Side-chain changes in a nanobody against a zinc-finger protein

The target is a transcription factor zinc-finger domain-containing protein from Pseudomonadota.

Target sequence: MLDERTMRDFGARDEDEQQAFLTQTWCDKCQQANLGMHTVIEYELKGVLFIEGKCTGCGEPVLTELTDDDF

Starting nanobody, numbered sequentially along the chain: QVQLQESGGGLVQPGGSLRLSCAASGFTFDITLESWVRQAPGEGREWVSSINVLDGTTYYDDSVKGRFTIARDNVKNTLYLLMDSLKSDDTAVYYCTTLVRKPRENRLRLVWGQGTQVTVSS

Predicted starting complex, target first:
Amino acid sequence: MLDERTMRDFGARDEDEQQAFLTQTWCDKCQQANLGMHTVIEYELKGVLFIEGKCTGCGEPVLTELTDDDF
Amino acid sequence: QVQLQESGGGLVQPGGSLRLSCAASGFTFDITLESWVRQAPGEGREWVSSINVLDGTTYYDDSVKGRFTIARDNVKNTLYLLMDSLKSDDTAVYYCTTLVRKPRENRLRLVWGQGTQVTVSS
């Protein structure tokens, strides 16, 4: 059984952060940066924060992970 | 590792000016959002200004609009904060922060500098 997501309010983020997440994306399907995403949700799963949306270019899922861990 | 280093702080009279710099070093990465945040002694951190690296859009807290200017040198990967008409309540440690992403990945990391002290005193 996978852990359930803890939903967060993406709209509560400051405007600068919202715009950065919505516009500065990497789409694996398109193999292109900065096509943007829309229809986003934000959630935490197992201590990792995710912003998930649909690629503006192709409509496939884009999942952005935000963490303090080293790359 | 990505590291940020602020410089340019110091002691200045009210009405004076300073230019803060934030130099990034470490691995090559995509920079998405860069910000200045300040903290006075015994207070919480206060967001000051941000710049979206992709389109150049700038954002300012109301308390600094018209007095501070955020700018970025894309060749040097250096963030600046031009501070004019400084007031005593601008006294704080100023930190730069950067959201970074390794190329072709969807993992962002928030990186903080160590801060530079700005003191506005008559």

Every verdict on binding comes from a prediction of the interface, so structures and outcomes alike are computed, not measured.

What happens when Leu54, in the binder's CDR2 loop, is changed to Ile? The starting design is our template, the best design so far, and it has no reliable placement on the target, so we cannot say what Leu54 touches. Computed binding stays about the same, and the template is kept. The mutant, which only moves a branch on a hydrophobic side chain, is not placed reliably either.

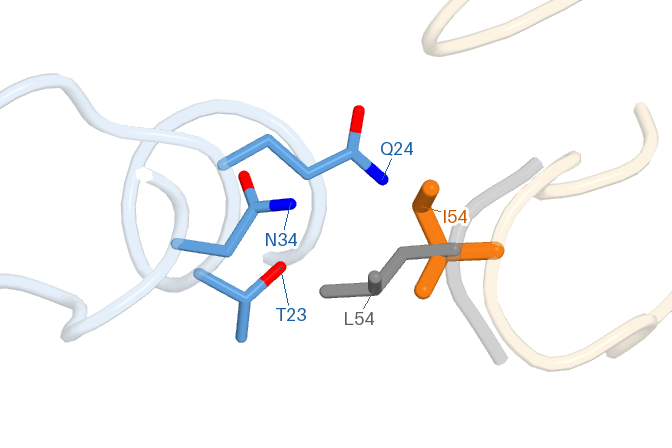
Leu54 to Ile, with the old side chain in gray, the new one in orange, and target residues Thr23, Gln24 and Asn34 in blue. In every panel, a dashed line is a polar contact in that particular model; the text counts only contacts that most of the models share.

How does the binder's CDR3 loop take Asn106 to Met? A short polar amide, with no known partner in the template, becomes a longer, oily chain. Computed binding goes down. The mutant's position is uncertain too, so a need for the amide's hydrogen bonding is only a guess.

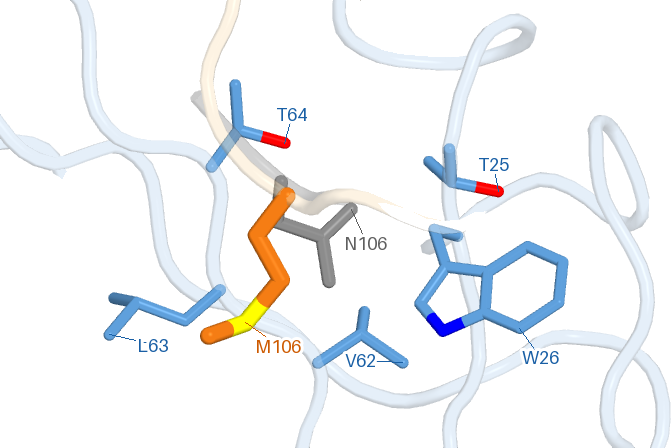
Asn106 to Met, shown with the target's Trp26, Leu63 and Thr64.

Suppose the swap runs from oily to charged, with Leu108 to Arg in CDR3? The leucine's contacts are unresolved. This mutation lowers computed binding and yields no dependable pose. Arginine is costly to take out of water, which could matter if this position is buried.

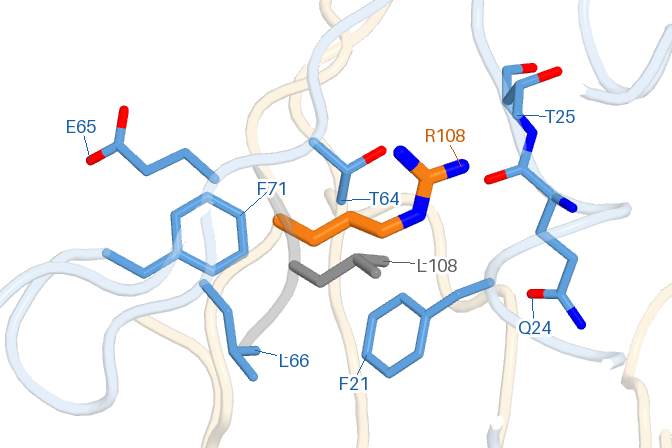
Leu108 to Arg, with target residues including Phe21, Thr64, Glu65 and Phe71.

What about removing a charge from CDR3, with Arg104 to Ile? Again we cannot assign the old residue a partner. Down goes computed binding, and there are no trustworthy contacts to explain it. Isoleucine is nonpolar and branches close to the backbone, and either trait might sit poorly in this loop.

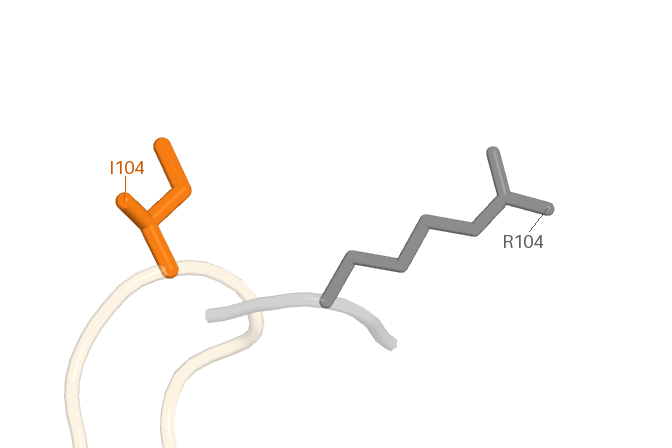
Arg104 to Ile, with the old binder laid onto the new pose and no target residue near enough to draw.

Does it matter if the binder's Arg109, also in CDR3 and also without defined contacts, is changed to His? Computed binding hardly moves, and arginine stays. Since neither version settles convincingly on the target, the tie says little about how a shorter, mostly neutral side chain would serve in a formed interface.

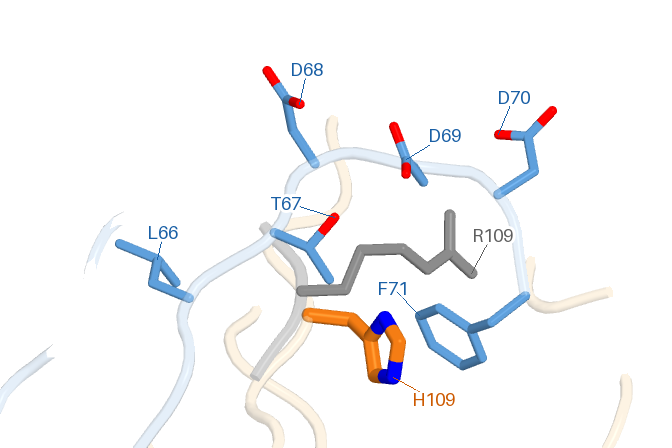
Arg109 to His, beside the target stretch from Leu66 to Phe71.

What would you expect from Arg104 to Lys? The binder's arginine, its partners still unknown, gives way to another long, positive side chain. Computed binding holds about level, with the pose still in doubt and the template unchanged. Lysine may preserve something isoleucine lacks, such as a polar tip or an unbranched base.

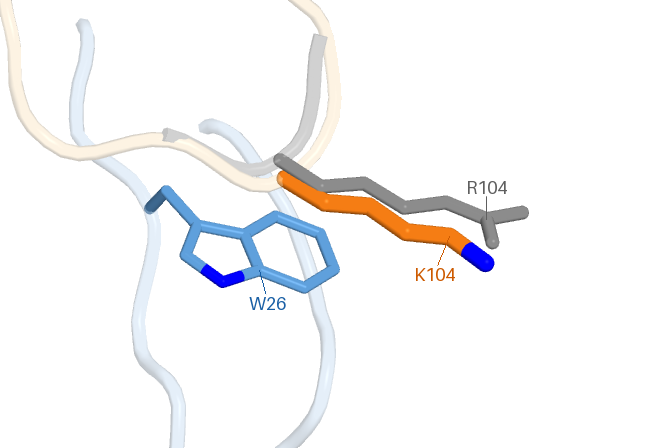
Arg104 to Lys, shown with the target's Trp26.

And lysine two places along CDR3, as Asn106 to Lys? We have no firm contacts for the asparagine to go on. The result is a drop in computed binding, again without a clear pose. Methionine and lysine are both longer than asparagine and both fare worse, which suggests that its compact amide suits this position.

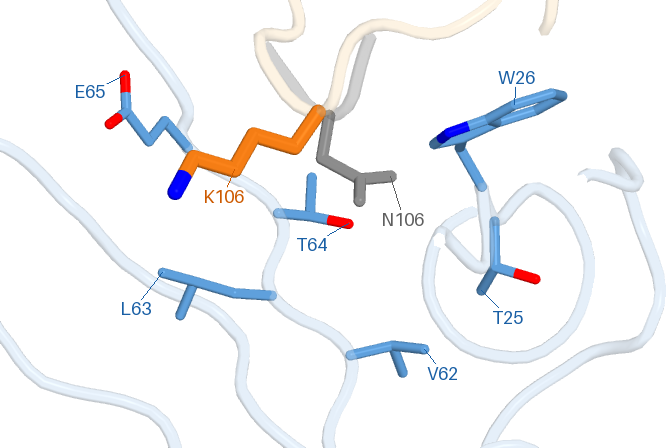
Asn106 to Lys, with target residues including Trp26, Thr64 and Glu65.

How does a large aromatic ring fare in CDR3, with Arg101 to Trp? What the arginine touches in the template is undetermined. Computed binding falls, so the starting design remains the template. The mutant gives no credible contacts to interpret, but extra hydrophobic surface at this position is evidently not enough to seat the binder.

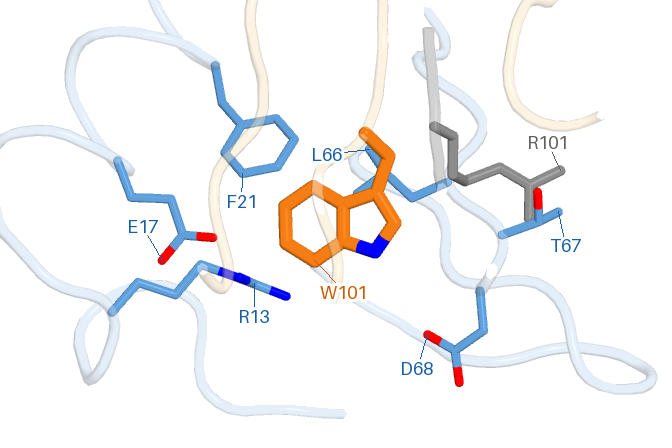
Arg101 to Trp, with the old binder laid onto the new pose and target residues including Glu17, Phe21 and Leu66.

What follows from Glu105 to Ser, which replaces an acidic CDR3 residue of unknown contacts with a small, neutral one? Computed binding goes up, and this mutant becomes the template. The binder now has a well-defined pose, in which Ser105 only grazes the target's Trp26. So light a touch suggests that the gain comes from losing glutamate. The target is rich in acidic residues, and a negative charge on this loop may have been repelled.

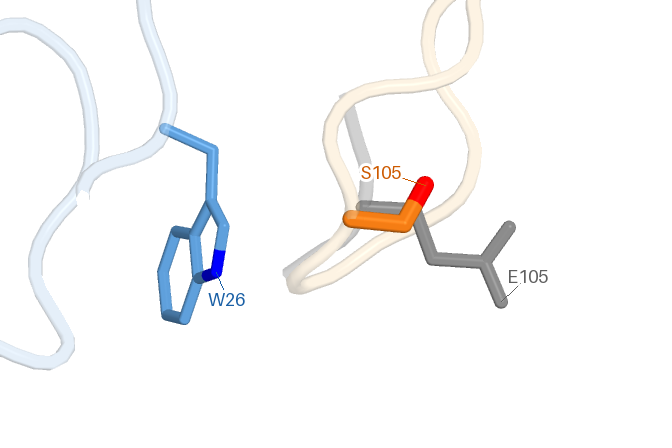
Glu105 to Ser, shown with the target's Trp26.

With Ser105 in place, what does Leu110 to Phe do? This CDR3 leucine makes only glancing contact with the target's Leu66 and Thr67. Computed binding rises, and Phe110 is carried forward. The ring rests against target Leu66, while the binder's Asn106 shifts its packing from target Leu63 to Thr64. The larger side chain probably reaches a hydrophobic surface that leucine could scarcely cover, though the adjustment along the loop may contribute.

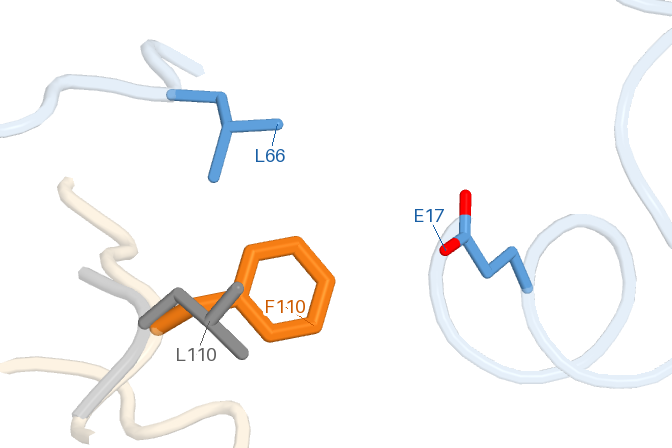
Leu110 to Phe, with the target's Glu17 and Leu66.

What does Arg109 to His give on this template? Here the binder's arginine lies against the target's Asp70 and Phe71 and forms a salt bridge with Asp70. Computed binding goes down, and the mutation is dropped. Histidine touches target Asp69 instead, and the binder's Arg107 gains packing and a salt bridge with target Glu65. That new pairing apparently cannot replace what arginine's reach and charge provided at position 109. Notice that a mutation that made no difference in a poorly placed binder can carry a cost once there are contacts to lose.

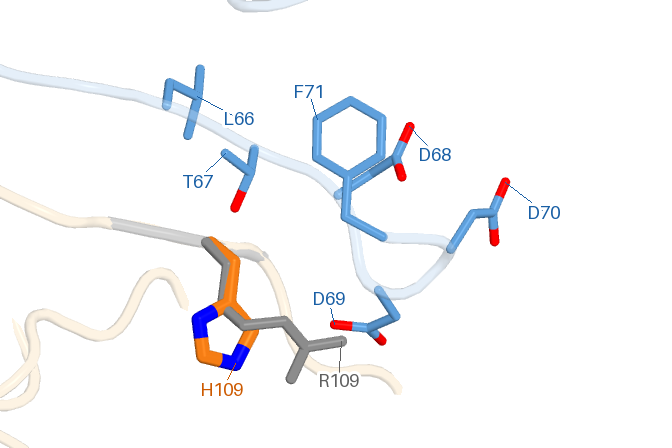
Arg109 to His, with target residues including Asp69, Asp70 and Phe71.

Over in CDR1, what is the effect of Thr32 to Gln? The threonine sits against the target's Gln24 and makes a backbone hydrogen bond to it. Computed binding is essentially unchanged, so Thr32 stays. Glutamine keeps both the packing and the bond. A bond made through the backbone need not depend on the side chain, which probably explains the tolerance.

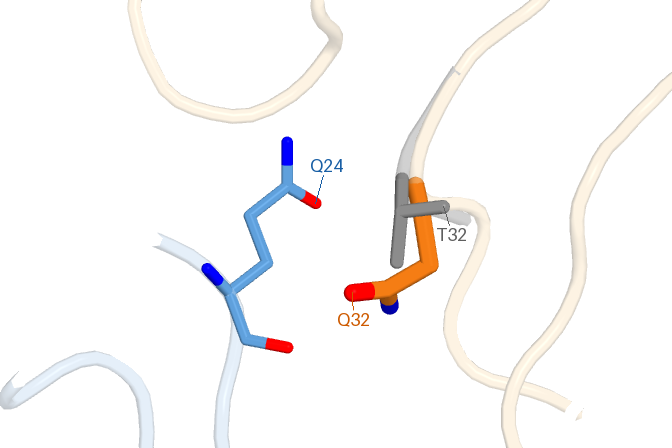
Thr32 to Gln, shown with the target's Gln24.

What comes of trimming CDR2 with Val53 to Ala? The valine just brushes the target's Gln24. Up goes computed binding, and Ala53 joins the template. Alanine brushes Gln24 just as lightly, and elsewhere the binder's Phe29 loses its contact with target Phe71, so the contacts do not explain the gain. Perhaps a smaller, unbranched residue lets the loop settle more easily.

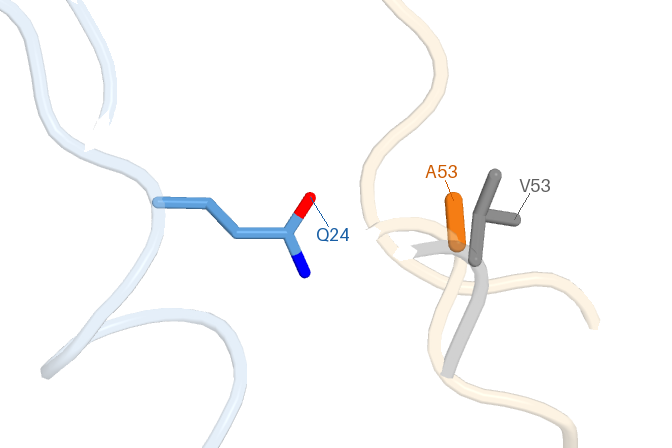
Val53 to Ala, shown with the target's Gln24.

How does the interface respond to Leu33 to Asp in CDR1? The leucine lies along a target helix, against Asp16, Glu17 and Ala20. Computed binding declines, and leucine is kept. The aspartate still meets target Asp16 and Ala20, but it loses Glu17 and brings its negative charge close to that of Asp16. Repulsion and reduced hydrophobic cover are the likely costs.

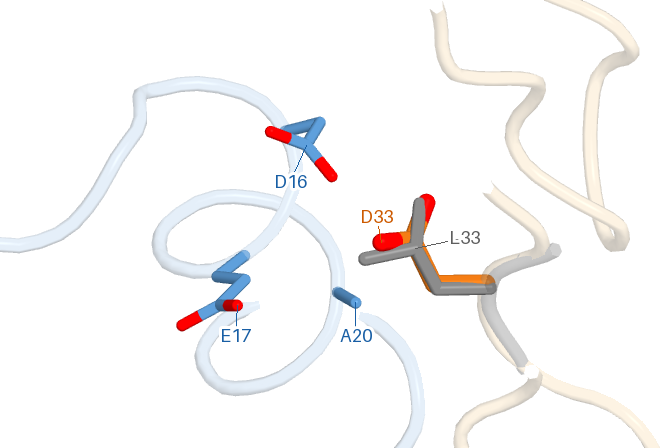
Leu33 to Asp, with the target's Asp16, Glu17 and Ala20.

Where does Arg104 to Tyr leave us? In the current template this CDR3 arginine leans on the target's Trp26, makes a backbone hydrogen bond to it, and also hydrogen-bonds to target Gln31. Computed binding comes out much the same, and the template stands. Tyrosine keeps both interactions with Trp26 and gives up the bond to Gln31, so neither that bond nor the positive charge seems essential. Arginine, lysine and tyrosine all offer reach and a polar end, which isoleucine lacks, although lysine and isoleucine were tested on the starting design.

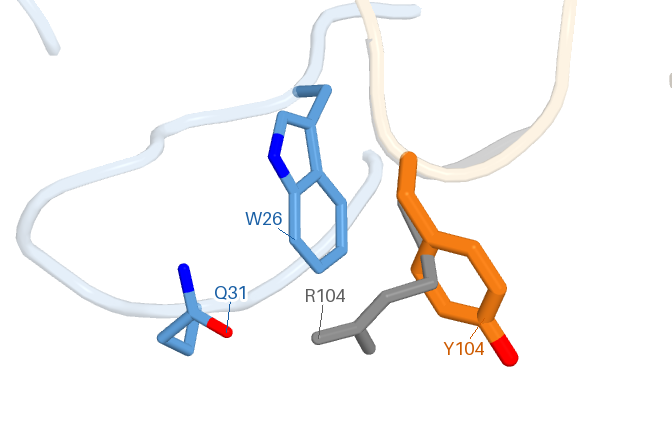
Arg104 to Tyr, with the target's Trp26 and Gln31.

And the same exchange further along CDR3, Arg109 to Tyr? This arginine still holds its salt bridge to target Asp70 and its packing against Asp70 and Phe71. Computed binding goes down sharply, and the mutant is set aside. Like histidine, tyrosine contacts target Asp69 instead, and the binder's Arg107 pairs with target Glu65. This time the binder's Val100 and Lys102 also lose contact with target Phe71, and its Arg101 loses a hydrogen bond to the backbone of target Thr25. The bulky ring seems to disturb the wider loop on top of removing the salt bridge, which could account for the larger fall.

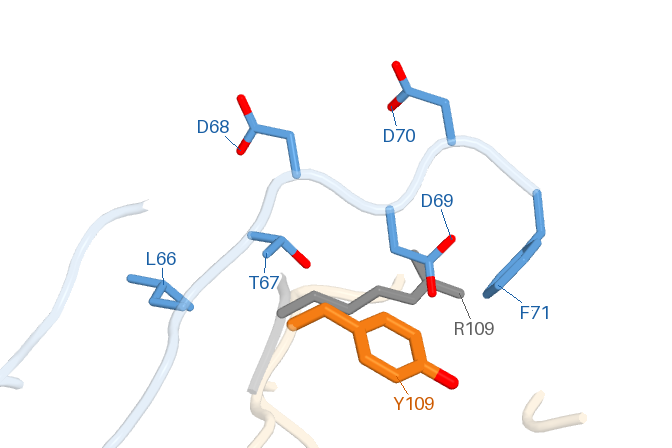
Arg109 to Tyr, with target residues including Asp69, Asp70 and Phe71.

The best design of the series carries Val53 to Ala, Glu105 to Ser and Leu110 to Phe. Its computed binding is far above that of the start, and its interface is predicted with confidence.

Final sequence: QVQLQESGGGLVQPGGSLRLSCAASGFTFDITLESWVRQAPGEGREWVSSINALDGTTYYDDSVKGRFTIARDNVKNTLYLLMDSLKSDDTAVYYCTTLVRKPRSNRLRFVWGQGTQVTVSS

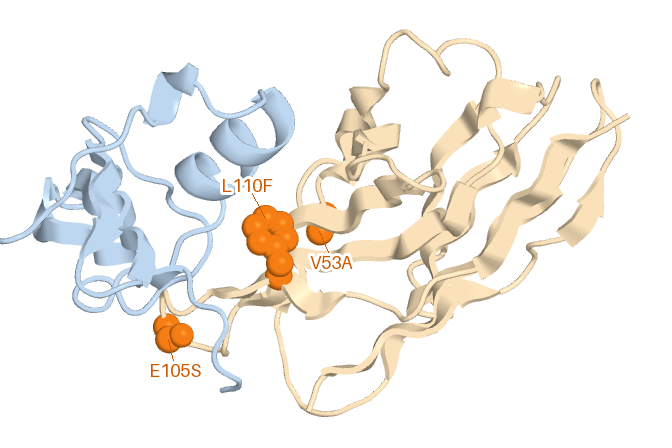
The whole final complex, with the target in pale blue, the binder in pale orange, and the side chains that differ from the start as orange spheres.

So what does this target want from a binder? In the model, CDR3 carries most of the interface. The binder's Asn106 and Leu108 pair backbone to backbone with target Glu65, and Leu108 does so with Thr67 as well. Asn106 also bonds to the backbone of target Trp26, while Leu108 nestles against target Phe21 and Thr64. The predictions favor a compact amide at 106, a hydrophobic side chain at 108, arginine at 109 to meet target Asp70, and phenylalanine at 110 to cover target Leu66. They prefer arginine to tryptophan at 101, where it bonds to the target backbone at Gln24 and Thr25, and they accept several long, polar-tipped residues at 104, beside target Trp26.

Around that core, the predictions favor small, neutral residues at binder positions 53 and 105, and leucine at 33 against the target helix. They weigh against negative charge at 33 or 105, isoleucine at 104, longer side chains at 106, arginine at 108, and most of all a ring such as tyrosine in place of Arg109.